# Substitutions in a minibinder against peptidyl-tRNA hydrolase

The starting design is a helical minibinder of 63 residues, and the predictions give it no definite place on its target, peptidyl-tRNA hydrolase. Every structure and binding outcome described here is computed rather than measured.

Target sequence: MVLVTRDDLKLSKGKLAAQCSHAAVHCAMKAKKKAARLYERWNNLGARKIVLRADDEAHLRQLYAKALEGGLVCDLVKDAGHTEIPPGTVTVLGVGPAPRSAVDAITGDLKLL

Starting binder sequence: MDWIALYRRLTPEERRAMWAHLGADPAGAEEWDDEDAEQLIRVFEVLKPEALERFLRWYRENR

This is the structural model for those sequences.
Amino acid sequence: MVLVTRDDLKLSKGKLAAQCSHAAVHCAMKAKKKAARLYERWNNLGARKIVLRADDEAHLRQLYAKALEGGLVCDLVKDAGHTEIPPGTVTVLGVGPAPRSAVDAITGDLKLL
Amino acid sequence: MDWIALYRRLTPEERRAMWAHLGADPAGAEEWDDEDAEQLIRVFEVLKPEALERFLRWYRENR
């Protein structure tokens, strides 16, 4: 599972952690329903998550579209408006759980957070 | 082209050539089954179709 953040938002550590957690929960729940074999394998091997950096919202939306076209489990998290940013702001993209090479085809060029 | 149907007909050696053309490493730390392979092929069909087409040319030349 990969969690892609926005470099341009400058979220506090607590807010960023919460947004990444939302993405991880939503992706895991989707995978458990739609791709149970991939979910169970990923979860049994320690539920590994990698956090990556994208430039901005347009970059996240491009990666999201690619994940959808590739048939991967994914989720685009929007902030509910609890403080630091406007309501509905796109914050994090989650991709997976899925085979590493499939996820890397979408996010392989991105730097770690 | 039905890339999944083609994959199912490939020999183990031909599958290794496909993964090499895609830049994928099935011998890495991940365990792969046919479901993993088919998902990866669908991703590449959308994102890097030229890599699949290069493999197809190789495959036709080596039949």

Each candidate is made from, and compared with, the parent sequence, meaning the best design up to that point. Substitutions are always in the binder.

## A24→D

With A24→D, predicted binding suffers. Position 24 lies in a binder loop, where the substitution replaces a methyl group with a short, negatively charged side chain. Neither version can be placed reliably on the target, so contacts cannot explain the difference. The parent sequence keeps A24.

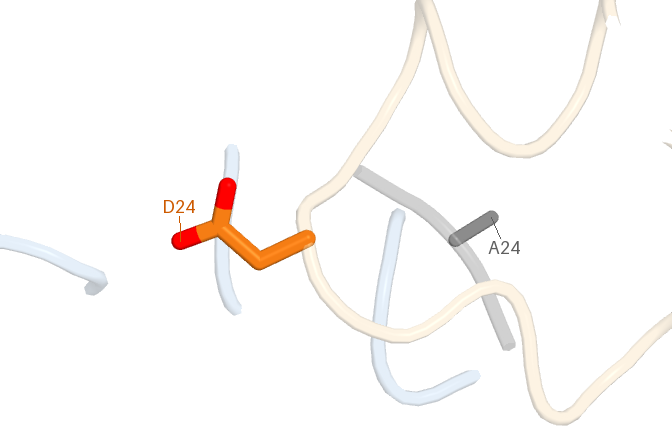
A24→D, with the old binder laid onto the new pose, the old side chain gray and the new one orange; target residues, blue in close-ups, are too distant to be drawn here. Throughout, dashed lines are the polar contacts of just the one model drawn; the discussion ignores those that don't recur across predictions.

## G28→E and Q39→R

With G28→E and Q39→R installed, the candidate is predicted to be a superior binder. It now takes up a defined position. E28, in helix 3, rests against target P99 and R100 and hydrogen bonds to the backbone of R100. R39, in helix 4, hydrogen bonds to the backbone of target K34.

Glutamate supplies a hydrogen bond acceptor where glycine has no side chain, and arginine is a long, flexible donor. Either could help settle the binder, and both are carried forward.

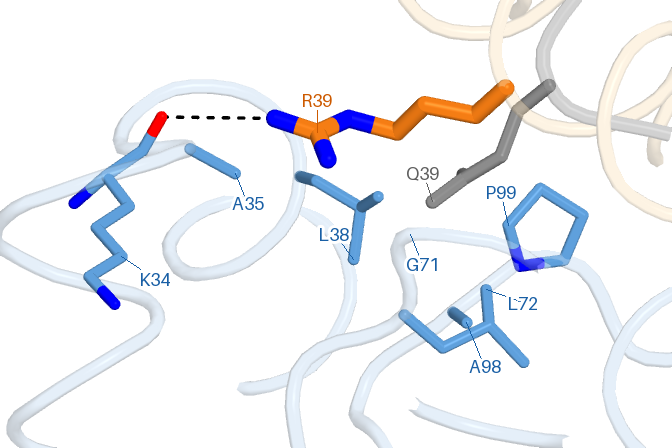
Q39→R, shown with target K34, L38, L72 and P99 among its neighbors.

## H21→L, I41→V and V43→L

In the modelled complex, the variant with H21→L, I41→V and V43→L binds about as favorably as the parent sequence. Positions 21, in helix 2, and 41, in helix 4, make no lasting contact with the target before or after.

Leucine at 43, also in helix 4, keeps valine's contacts with target G70 and A102 and trades L72 for I106, suggesting that this largely nonpolar patch accepts either side chain. New contacts with target P99 and S101 elsewhere bring no net gain, and the parent sequence stays.

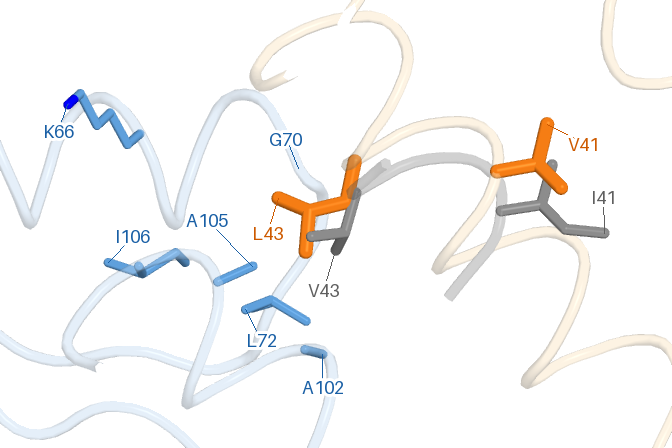
V43→L and I41→V, with target residues including G70, L72, A102 and I106.

## E31→G and I41→V

After E31→G and I41→V, the binder is expected to hold the target about as tightly as the parent sequence does. E31, in helix 3, hydrogen bonds through its backbone to target R41, which glycine only grazes. Binder position 41 again stays out of the interface.

The binder shifts: its A27 backbone picks up a hydrogen bond to target R41, its D36 loses a salt bridge to that arginine, and its L40 moves from target S101 to P99. Gains and losses appear to cancel, and neither substitution is kept.

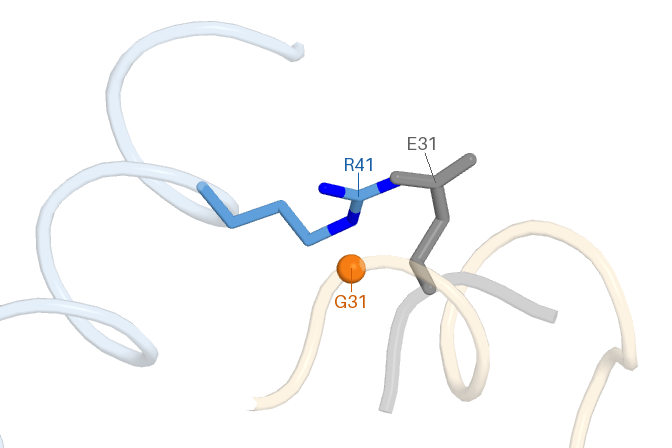
E31→G beside target R41.

## A24→V

Swapping in A24→V makes for a much stronger predicted binder. Alanine in this loop only brushes target S101, whereas valine sits against it. Binder E28 also moves from target P99 to S101, and binder D36 comes to rest on P99.

Valine's extra methyl groups probably fill a gap at S101, without the cost of shielding a charge from water that aspartate would bring. V24 joins the parent sequence.

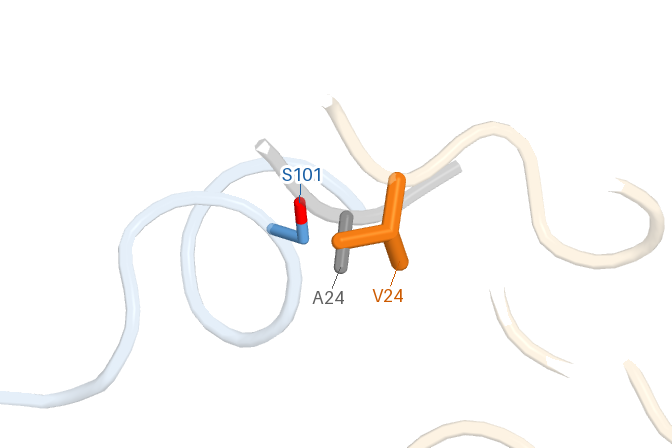
A24→V beside target S101.

## E28→D, E31→D and R39→H

With E28→D, E31→D and R39→H, predicted binding suffers badly. In the parent sequence, E28 hydrogen bonds to the backbone of target R100 and S101 and to the S101 side chain. The shorter aspartate instead forms a salt bridge with target R41, and the binder shifts, taking V24 off S101.

Position 31 remains at the fringe of the interface, while histidine at 39 gives up arginine's contact with target L38 and only skims G71. The lost E28 bonds are a plausible cause, though this candidate does not isolate them. None of these substitutions is kept.

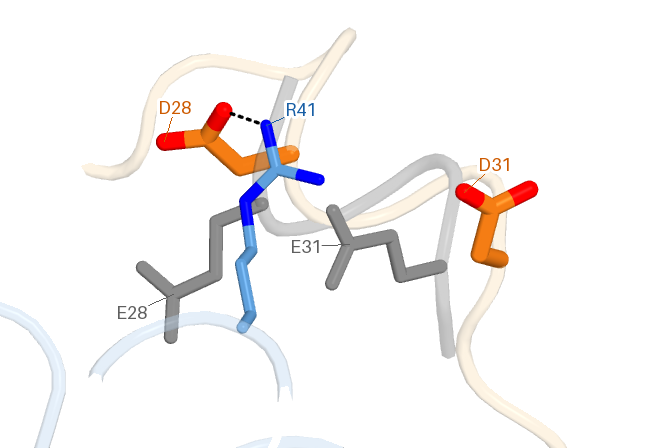
E28→D and E31→D near target R41, with the old binder laid onto the new pose.

## D25→E and R39→F

With D25→E and R39→F installed, the model gives an inferior binder. Loop position 25 loses its faint contact with target S101. Phenylalanine at 39 lies against target L38, as arginine does, and also reaches P99.

Binder F44 and L47 gain contacts, but V24 leaves target S101, and binder W32 and D36 leave P99. The ring may be crowding other residues off the proline, although its effect cannot be separated from that of E25. The parent sequence is unchanged.

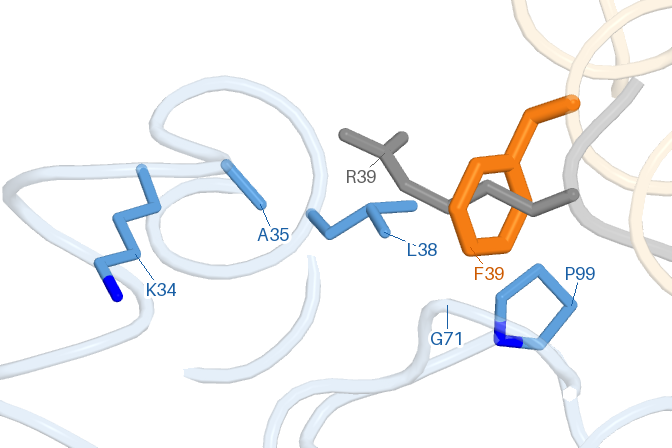
R39→F among target K34, A35, L38, G71 and P99.

## L40→V and L47→A

In the computed complex, the variant with L40→V and L47→A binds more favorably than the parent sequence. Both substitutions shrink side chains on helix 4. Position 40 moves from target S101 and A102 to P99, and position 47 from target K66 and I106 to A105.

Salt bridges appear from binder D25 to target R100 and from binder D36 to target R37, and binder W32 meets target S101. Smaller side chains may let the helix seat so that these charges can pair. Both substitutions are carried forward, with their separate shares unknown.

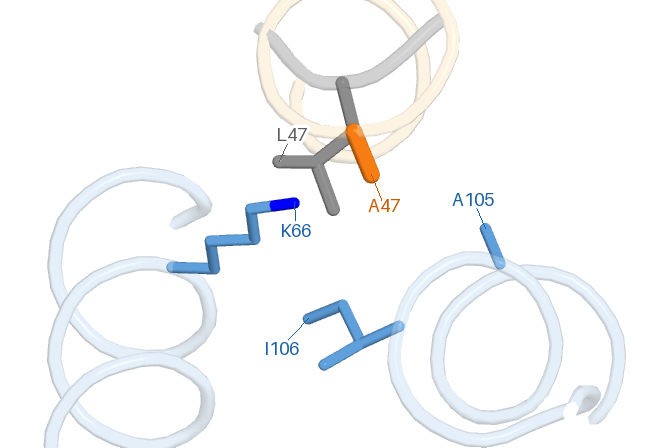
L47→A with target K66, A105 and I106.

## D36→L and V43→F

After D36→L and V43→F, the binder is predicted to hold the target far more loosely than the parent sequence does. Its position on the target becomes uncertain. In the parent sequence, D36 on helix 4 pairs with target R37 and R41, and V43 nestles among target G70, L72, A102 and I106.

Leucine cannot form those salt bridges, and phenylalanine may be too bulky for a patch that takes valine or leucine. Either could be responsible, and both are dropped.

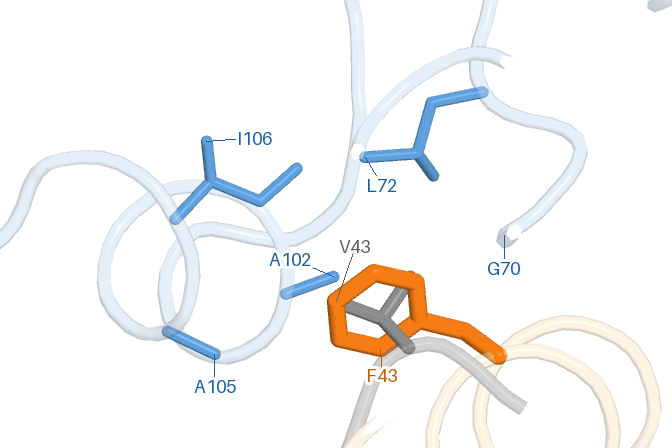
V43→F with target G70, L72, A102, A105 and I106.

## E28→Y and V40→I

Swapping in E28→Y and V40→I leaves a much weaker binder in the predictions. Tyrosine lies against target R41, abandoning glutamate's hydrogen bonds at R100 and S101. Isoleucine at 40 keeps target P99 and adds A102.

The backbone of binder L22 and G23 now bonds to target S101, but V24 and W32 lose their hold on that serine, and D25 loses its salt bridge. The ring seems a poor stand-in for a carboxylate, though isoleucine may also contribute. Neither is kept.

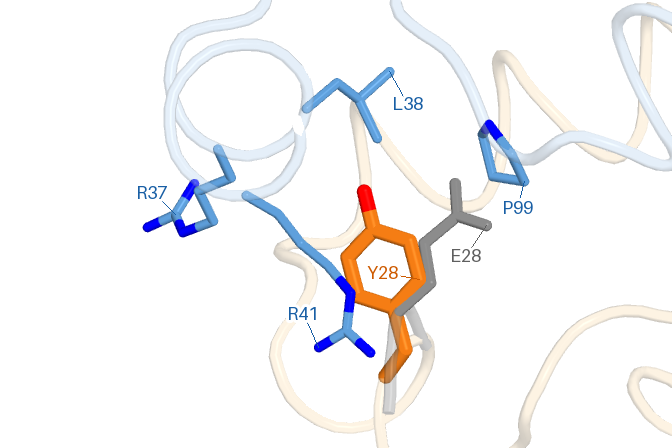
E28→Y with target R37, L38, R41 and P99, the old binder laid onto the new pose.

## E28→S

With E28→S, computed binding suffers heavily. Serine makes no stable contact with the target, so the hydrogen bonds to target R100 and S101 and the salt bridge to R100 disappear. Binder D25 also parts from R100.

This single substitution shows how much rests on E28. Target R100 and S101 begin a helix, where exposed backbone NH groups suit a negative charge, and serine presumably lacks both the charge and the reach. E28 stays.

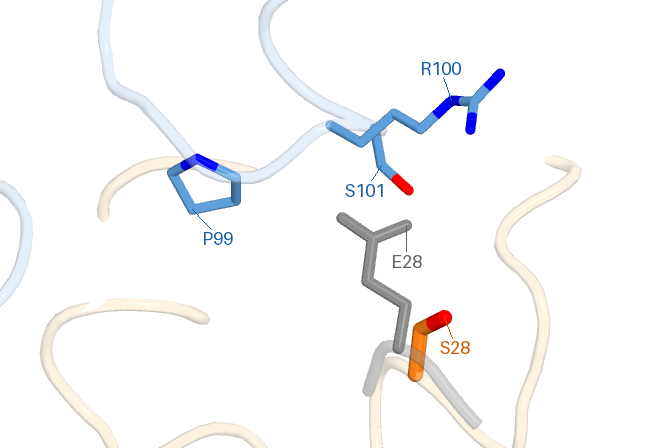
E28→S with target P99, R100 and S101.

## V40→I

With V40→I alone installed, the candidate is modelled as a far inferior binder. Isoleucine retains valine's contact with target P99 and adds S101 and A102, so the contacts do not explain the drop.

Leucine at this position also touches S101 and A102, and belongs to a weaker predicted design than the parent sequence. One tentative reading is that extra bulk here hinders the seating of helix 4. V40 stays.

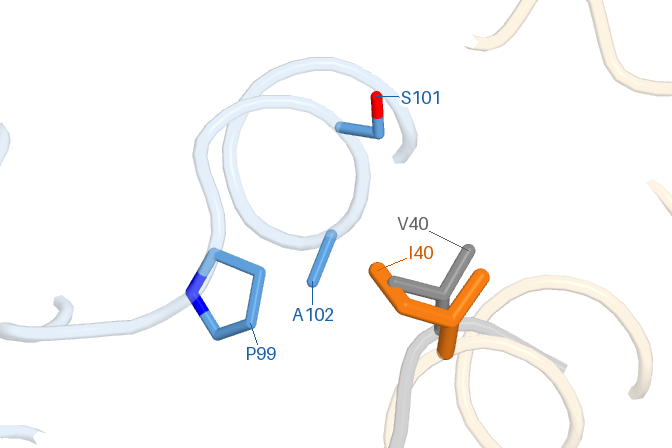
V40→I with target P99, S101 and A102.

## E28→A and E53→D

In the modelled complex, the variant with E28→A and E53→D binds far less favorably than the parent sequence. Alanine loses all of glutamate's contacts with target R100 and S101, and the salt bridge from binder D25 goes too.

Position 53, in helix 5, is off the interface with either acid. The resemblance to E28→S points to position 28 as the likely cause, and neither substitution is retained.

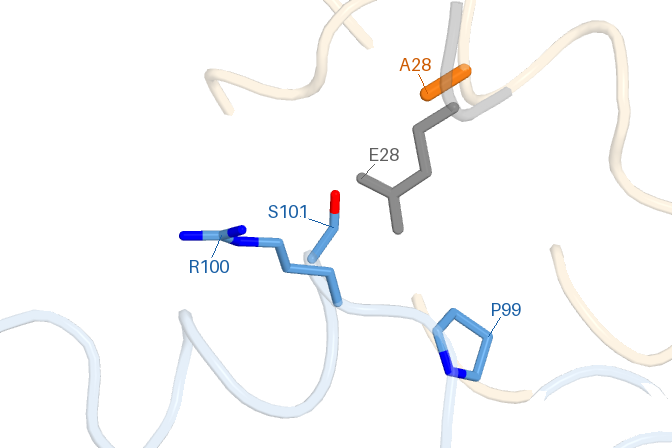
E28→A with target P99, R100 and S101.

## E35→M, D36→T and A47→V

After E35→M, D36→T and A47→V, all in helix 4, the binder is expected to grip more loosely than the parent sequence. Position 35 has no persistent target contact in either form. Threonine at 36 still touches target P99 but loses the salt bridges to R37 and R41.

Valine at 47 adds target K66 to its contact with A105, while binder K48 leaves A105 and binder R39 leaves target L38. The missing charge at 36 is a reasonable suspect, though not isolated here. The parent sequence stands.

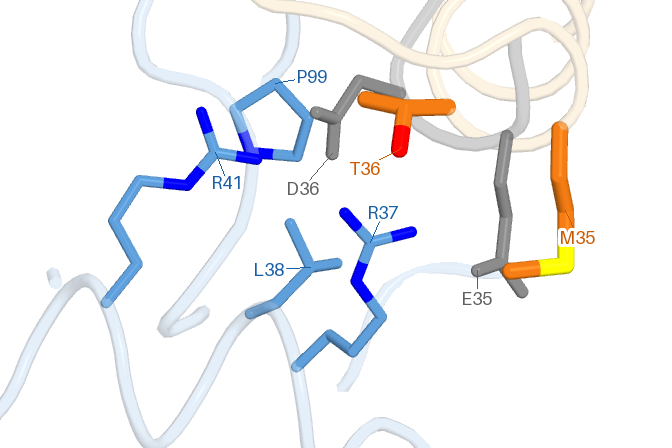
D36→T and E35→M with target R37, L38, R41 and P99.

## D36→Q

Swapping in D36→Q yields a weaker predicted binder. Glutamine hydrogen bonds to target R41, replacing aspartate's salt bridges to R37 and R41 and its contact with P99. Binder D25, D33 and R39 also lose their respective links to target R100, R37 and L38.

As the leucine and threonine candidates hint, these arginines seem to prefer a negative partner to a neutral one. D36 stays.

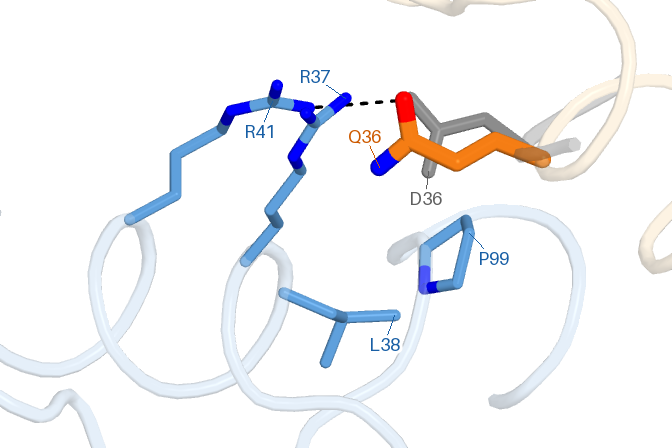
D36→Q with target R37, L38, R41 and P99.

## W32→F, R39→L and F44→H

With W32→F, R39→L and F44→H, predicted binding improves. Phenylalanine at loop position 32 only grazes target P99 and S101, where tryptophan rests on both. Position 39 moves from target L38 to L72, and histidine at 44, in helix 4, keeps phenylalanine's contact with target A105.

Binder E35 gains a salt bridge to target R37, while E28 loses its salt bridge to target R100 but keeps its hydrogen bonds. Leucine may suit the nonpolar L72 and removes a positive charge near an arginine-rich surface, but no substitution can be credited alone. All are carried forward.

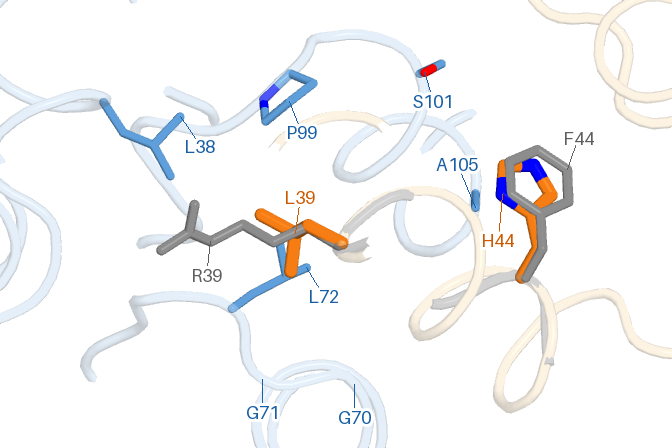
R39→L and F44→H, with target residues including L38, L72, P99 and A105.

## The final design

This last candidate is the best overall. It carries A24→V, G28→E, W32→F, Q39→L (by way of arginine), L40→V, F44→H and L47→A. It is predicted to bind far better than the starting design, with a confidently modelled interface.

Final binder sequence: MDWIALYRRLTPEERRAMWAHLGVDPAEAEEFDDEDAELVIRVHEVAKPEALERFLRWYRENR

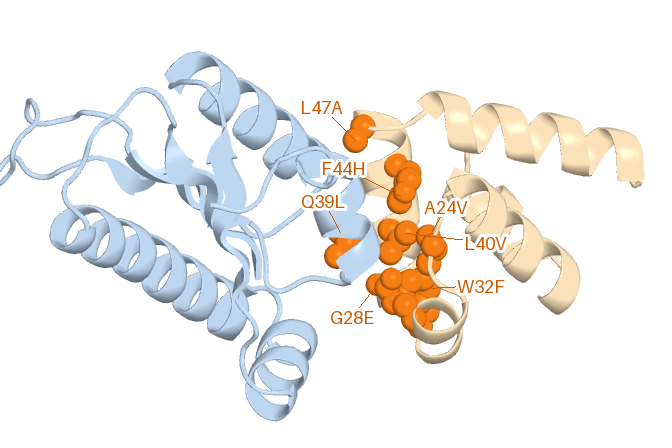
The whole final complex, with the target pale blue, the binder pale orange and side chains that differ from the start as orange spheres.

## What the target wants from a binder

The predictions favor glutamate at binder position 28, hydrogen bonded to the start of the target helix at R100 and S101. Beside it, they favor a compact nonpolar valine at 24 against S101, and the best design also pairs D25 with target R100. Aspartate is favored at 36, facing target R37 and R41. Binder D33 and E35 add salt bridges to R37, and binder K48 pairs with target D109, though these are not tested singly.

Along helix 4, the predictions favor modest nonpolar side chains: leucine at 39 on target L72, valine at 40 on P99 and A102, valine or perhaps leucine at 43 near G70, A102 and I106, and alanine at 47 on A105. Binder H44 also rests on A105, and V46 lies against target K66 and E69. The evidence for 39, 43, 44 and 47 comes only from combined substitutions.

The predictions disfavor shortening or replacing E28, neutralizing D36, placing aspartate at 24 and enlarging V40 to isoleucine. Aromatic rings at 39 or 43 also deserve caution, since they appear only in candidates with weaker predicted binding, always alongside other changes.